Biochemist: The target is PemK, a bacterial growth inhibitor. Its sequence is MVALPEPKPGLVLRYDYLWTHEAAAGQEQGKDRPTCLAAATDPQARPRFVVLLPITHTPPSGDTVGIEIPAKVKQAIGLDDEPSWVIVSEHNIDEWPNGGLSPVPGKRGEFSYGFIPPGLFATIRARFLELARAKKSGSVRR

The starting minibinder, our first baseline, is MSLVERAREGDIEITEEELEELRKKGVFIRFPDAEFLLPPDSKAFFIFPEENGRYLLVAQKFIER

Co-folded model of the target and the binder:
Amino acid sequence: MVALPEPKPGLVLRYDYLWTHEAAAGQEQGKDRPTCLAAATDPQARPRFVVLLPITHTPPSGDTVGIEIPAKVKQAIGLDDEPSWVIVSEHNIDEWPNGGLSPVPGKRGEFSYGFIPPGLFATIRARFLELARAKKSGSVRR
Amino acid sequence: MSLVERAREGDIEITEEELEELRKKGVFIRFPDAEFLLPPDSKAFFIFPEENGRYLLVAQKFIER
């Protein structure tokens, strides 16, 4: 069994992400999808927690805010070639490790797609924090 | 009324001393320009540094299932 990766900001992995509207409707399980790890507690923290942002092919609209992932980045980390966005207007909070993690398809036992490049991740983080400060983000604790 | 209870009703400014007391009671996730606080009651907060060594404690919209 391959060990789980260290949970570092910018890590892209598959996770059972639960959308805020699904949680509000009483759902307890989400759906497996690519996610971007926005933050993690210190390696010494017990329990450890992570903040996870969903990646979607649905263009953001209304109050949903997203950052498009450039095609070159998607190719480099093995995401598909359809337009994709990291959503920064909502997130899941979960322990690390957690039962929502799944291996990357086609990479037996491997849990990591890789990392969002530092410049793009800085943009993602800035938007995420801006929305959190403005009370325009939603949290789901798993 | 505790700091976190007050913060649910609206953003509050807190001192560094108050932030240190919160750090003793919760789980923190650090960003370069903010802190995320996850108290034992599962209500999430962000903490943003302000001018004059003060901090803004901002309640997040927590979605109940």

What is the site like?

Structural biologist: It spans a largely hydrophobic sheet surface around target F49, V51 and I93, a helix carrying R125 to R133, and a strand through S139 and R141. Every structure and outcome here is computed, and none has been confirmed by experiment.

Biochemist: Does V27P hurt or help binding?

Structural biologist: Neither, by prediction. In the binder's second strand, valine and proline both rest against target F49, so either small nonpolar side chain seems adequate. The baseline stays.

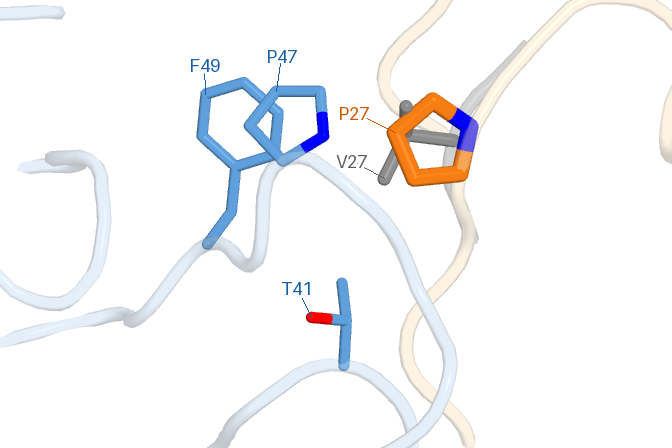
V27P beside target T41, P47 and F49, with the old side chain gray, the new one orange and target residues blue. Here and below, any dashes link polar atoms that lie close in one sampled model; a bond that most other predictions lack is treated as absent in the text.

Biochemist: Is E64D harmful or helpful?

Structural biologist: Neither, apparently. Both acids only graze target A23 and A24 from the binder's tail. Binder P39 and S42 gain backbone hydrogen bonds to target R141 without evident benefit, and the edit is dropped.

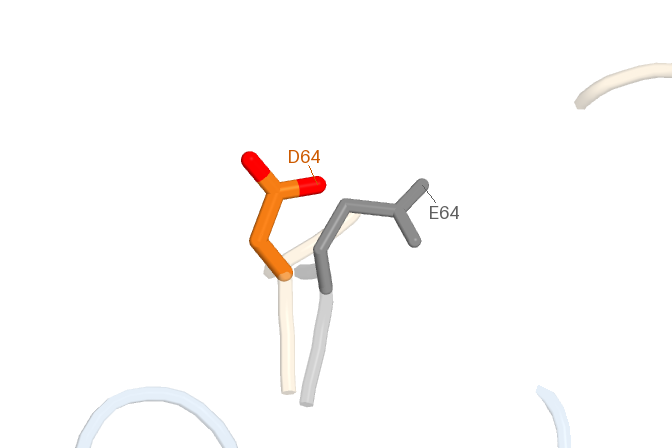
E64D, with no target residue near enough to draw.

Biochemist: Would G10E/F36Y/F46I/E50M make a stronger or weaker candidate?

Structural biologist: It seems equivalent, so the baseline stands. Binder Y36 keeps the contact with target I93 and adds a hydrogen bond to H91. The smaller I46 retains target A132 but loses F128 and L129, M50 gives up a salt bridge to target R133, and E10 makes no lasting contact. Gains and losses may cancel.

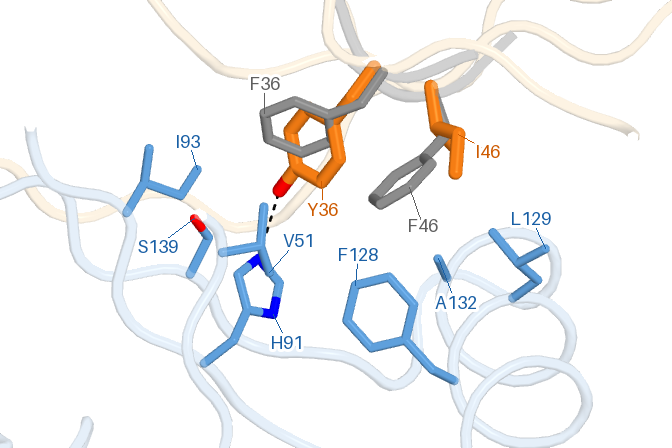
F36Y and F46I with target H91, I93, F128, L129 and A132.

Biochemist: Is D11K/P32V/Q60K/E64A likely to hurt the interaction?

Structural biologist: Yes, it likely hurts badly, and is discarded. In the baseline, binder D11 pairs with target K135, P32 touches R125 and Q60 hydrogen-bonds to S137. This design cannot be placed reliably. Added lysines may be repelled by the basic site, but no edit can be singled out.

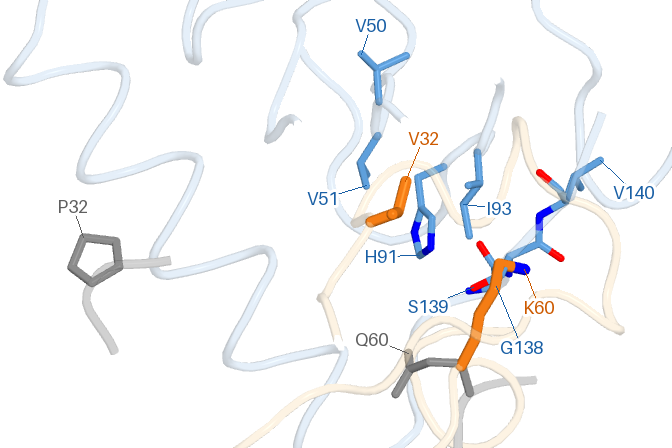
Q60K and P32V laid onto the earlier pose, with target V51, H91, I93 and S139.

Biochemist: Briefly, F31L/P32L/S42Q/F62K and binding?

Structural biologist: Predicted to impair it, so the baseline holds. Binder F31 normally nestles among target A39, R125, F128 and L129, with P32 against R125, while S42 and F62 engage target R141. Losing the F31 ring may matter, though the new pose is too uncertain to tell.

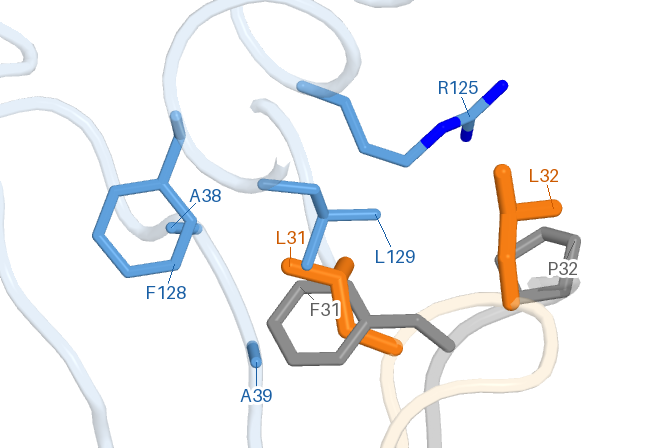
F31L and P32L with target A38, A39, R125, F128 and L129.

Biochemist: Does P32E hurt or help?

Structural biologist: It is predicted to help, and becomes the baseline. This loop position still lies against target R125, now with a salt bridge. Binder I29 gains target V51, and F31 trades R125 for A38. The benefit could come from charge pairing or simply from freeing the backbone of proline.

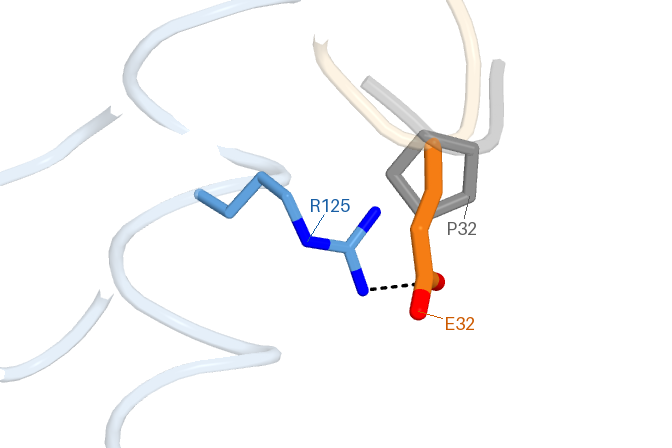
P32E beside target R125.

Biochemist: Is V4P/V27I/K43Y/F62Q harmful or helpful?

Structural biologist: Helpful, apparently, and all four are carried forward. Binder Q62 keeps the ring's contacts with target S139 and R141, and its amide adds a hydrogen bond to S139. I27 still leans on target F49, while positions 4 and 43 have no stable partner before or after. The polar contact is a plausible contributor, but it isn't isolated.

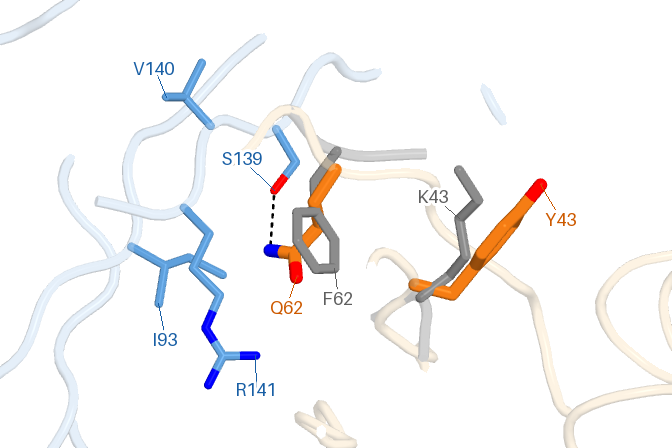
F62Q and K43Y with target I93, S139, V140 and R141.

Biochemist: Would E32G be a stronger or weaker candidate?

Structural biologist: Neither; it seems equivalent, and E32 stays. Glycine loses the salt bridge and hardly reaches target R125. That suggests the earlier gain owes more to removing proline than to adding charge.

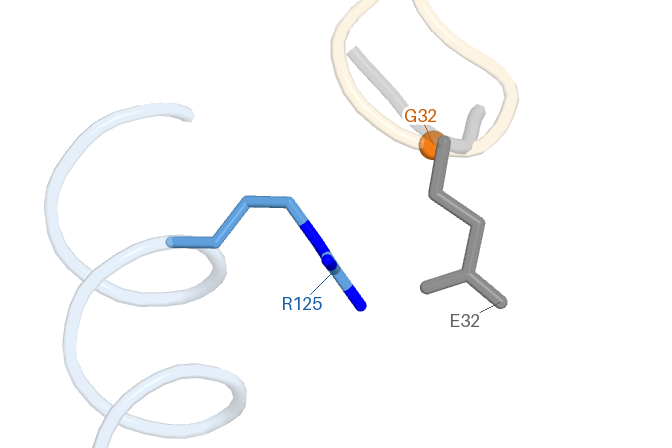
E32G beside target R125.

Biochemist: Is L38K likely to hurt the interaction?

Structural biologist: Yes, it likely hurts severely, so L38 stays. From the binder's third strand, leucine covers target F49 and I93. Lysine keeps F49 but loses I93 and brings its positive charge near target R141, which also loses its hydrogen bond to the binder's P39 backbone. Repulsion and poorer hydrophobic packing probably combine.

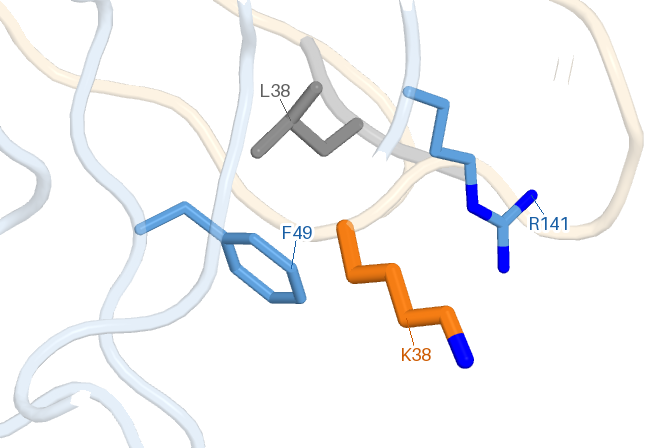
L38K with target F49 and R141, the old binder laid onto the new pose.

Biochemist: Briefly, R30S and binding?

Structural biologist: Improves it, by prediction, and it joins the baseline. Both residues only brush target A39 and A40 from the second strand, so contacts don't explain the gain. Shedding positive charge near a basic site might help.

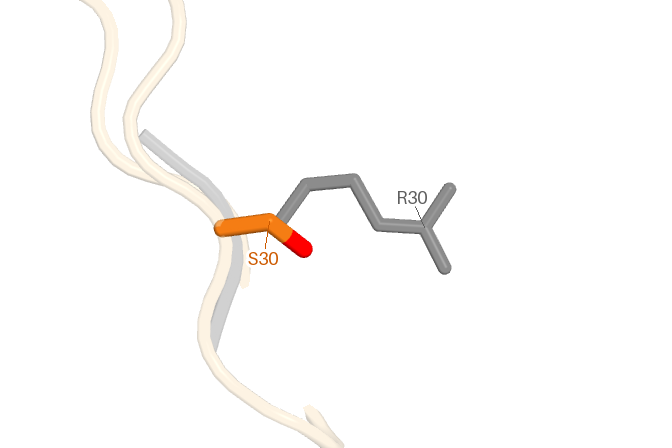
R30S, with no target residue near enough to draw.

Biochemist: Does F36L/E64I hurt or help?

Structural biologist: It helps in the prediction, and both are kept. Binder F36 sits against target I93, whereas L36 only skims V51 and I93. Position 64 remains marginal to target R141. The binder's F31 backbone gains a hydrogen bond to target R125, but the edited residues' own contacts offer no clear reason.

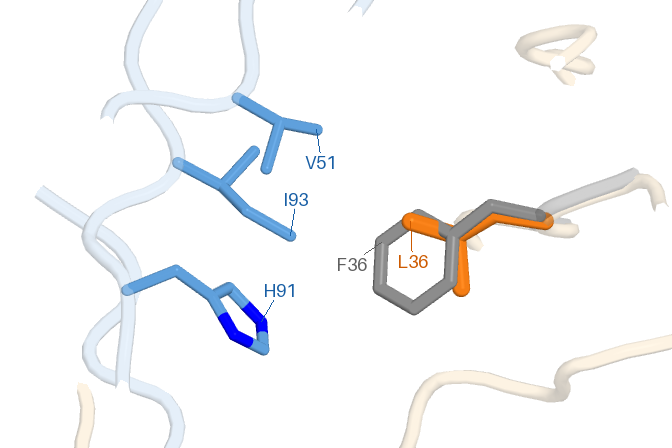
F36L with target V51, H91 and I93.

Biochemist: Is S30F/F48E harmful or helpful?

Structural biologist: Very harmful, apparently, and neither is kept. Binder F48, in the fourth strand, lies across target L129, A132 and R133. Glutamate replaces that packing with a salt bridge to R133, while binder E50 loses its own. F30 scarcely meets target A40. Losing the ring at 48 is the likelier cause, though the edits come together.

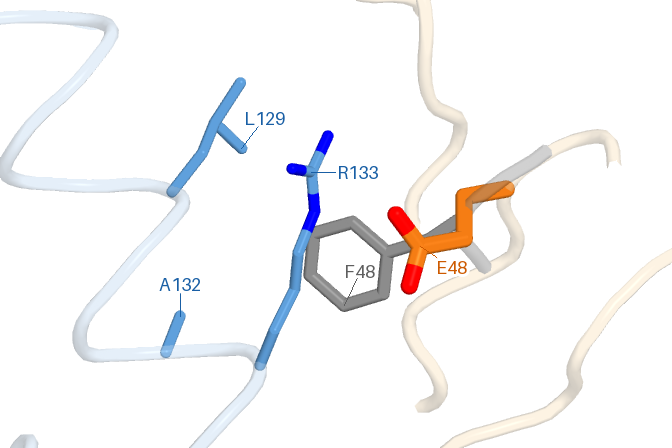
F48E with target L129, A132 and R133.

Biochemist: Would F46L/A59V/K61L/Q62G be stronger or weaker?

Structural biologist: Much weaker, it seems, so the baseline stays. Binder L46 no longer reaches target F128, and neighbouring F48 loses A132. G62 gives up the hydrogen bond to target S139 and the packing against R141, while positions 59 and 61 remain peripheral. Loosening contact with helix and strand together may be the cost.

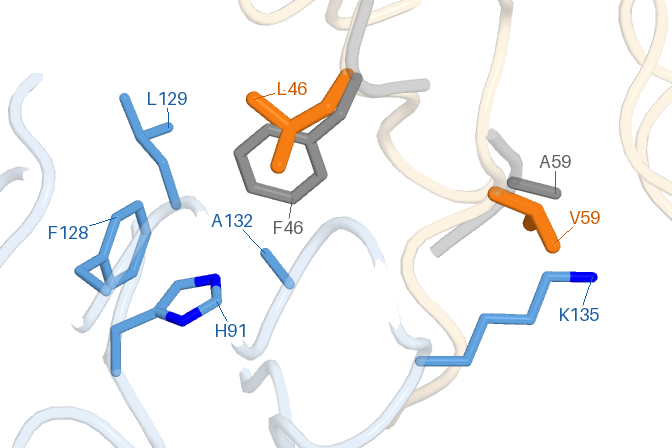
F46L and A59V with target F128, L129, A132 and K135.

Biochemist: Is F48M likely to hurt the interaction?

Structural biologist: Yes, it likely hurts greatly, and F48 stays. Methionine holds none of the ring's contacts with target L129, A132 and R133, and the binder shifts position. As a lone edit, it suggests that hydrophobicity is insufficient and that a broad, rigid ring suits this helix face.

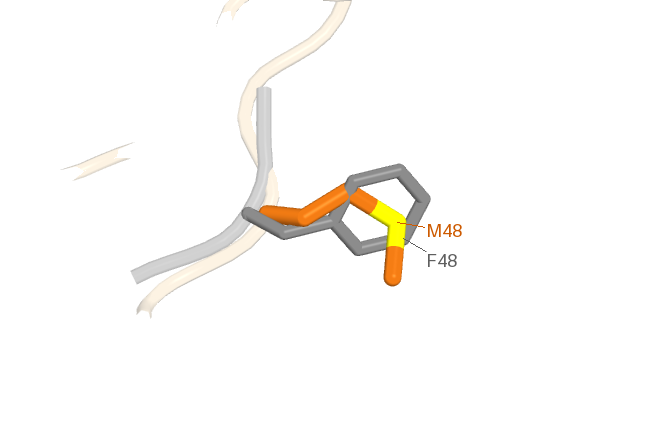
F48M, the old binder laid onto the new pose, with no target residue near enough to draw.

Biochemist: Briefly, G10K/P39I/E50K/R54N and binding?

Structural biologist: Predicted to improve it, giving a new baseline. Yet binder I39 loses the loop's backbone hydrogen bond to target R141, K50 loses the salt bridge to target R133, and positions 10 and 54 have no steady partner either way. The contacts don't account for the gain, but those two bonds look dispensable.

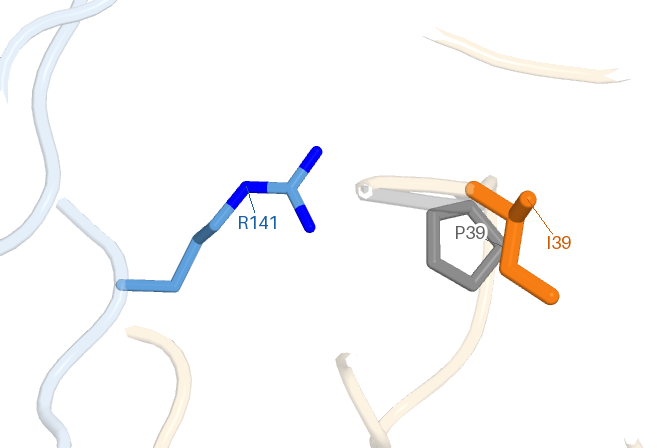
P39I beside target R141.

Biochemist: Does I29R/F31L/F46M/R65Y hurt or help?

Structural biologist: It is predicted to hurt badly, and is dropped. In the baseline, binder I29 and F31 cover the target's sheet around A39 and V51, F31 and F46 meet its F128 and L129, and R65 hydrogen-bonds to the target backbone at A23, Q27 and R141. No dependable pose emerges afterwards. Arginine in a hydrophobic patch is one suspect among several.

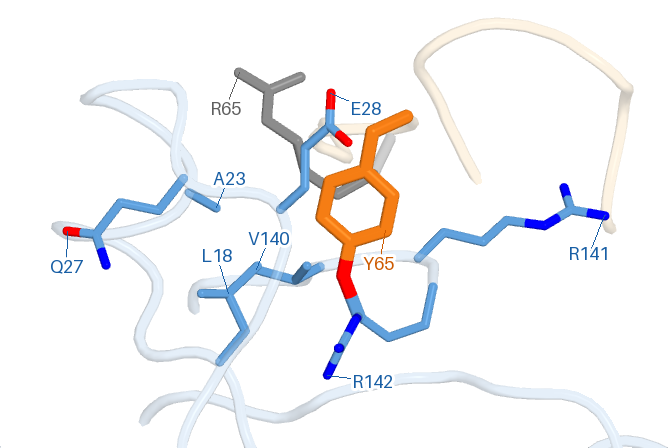
R65Y with target L18, A23, Q27, E28 and R141.

Biochemist: Is F46D harmful or helpful?

Structural biologist: Very harmful, apparently, so F46 stays. The ring sits against target F128, L129 and A132, and with aspartate the binder has no reliable placement. A short, charged side chain probably cannot repay the cost of shedding water against that nonpolar surface.

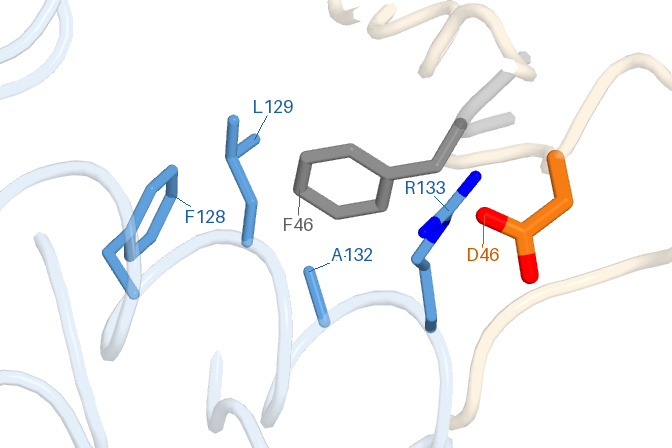
F46D with target F128, L129, A132 and R133.

Biochemist: Would E32G be stronger or weaker on this baseline?

Structural biologist: Neither; again it seems equivalent, and E32 stays. The salt bridge to target R125 disappears, as does binder F31's packing on that arginine, so neither looks essential.

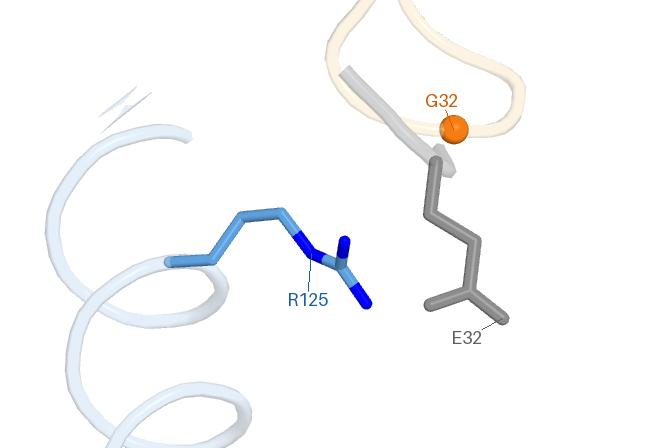
E32G beside target R125.

Biochemist: Which design is best overall?

Structural biologist: The current baseline, predicted to be far better than the start. It carries V4P/G10K/V27I/R30S/P32E/F36L/P39I/K43Y/E50K/R54N/F62Q/E64I, and its sequence is MSLPERAREKDIEITEEELEELRKKGIFISFEDAELLLIPDSYAFFIFPKENGNYLLVAQKQIIR

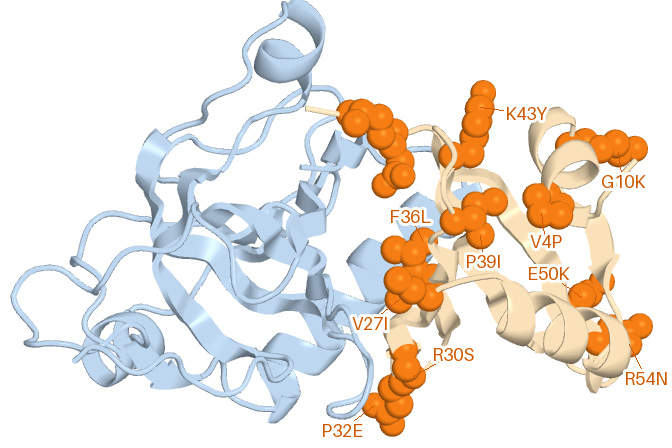
The final complex, with the target pale blue, the binder pale orange and side chains that differ from the start as orange spheres.

Biochemist: So what does this target want from a binder?

Structural biologist: The predictions favor a hydrophobic sheet face with polar edges. Single edits give the clearest support for an aromatic ring at binder 48 against the target's helix, leucine at 38 over target F49 and I93, and a nonpolar residue at 46, where phenylalanine is retained and isoleucine is tolerated in one combination. Binder I27, I29 and F31 extend that face, while Q60, Q62, I63 and R65 hydrogen-bond along target S137 to R141, though their separate contributions are untested.

At binder 32, glutamate is favored over proline and glycine does about as well, and at 30, serine is favored over arginine. The salt bridges to target R125 and R133 appear optional. What the predictions disfavor is charge within the hydrophobic face, particularly lysine at 38 or aspartate at 46, and giving up the ring at 48, even for methionine.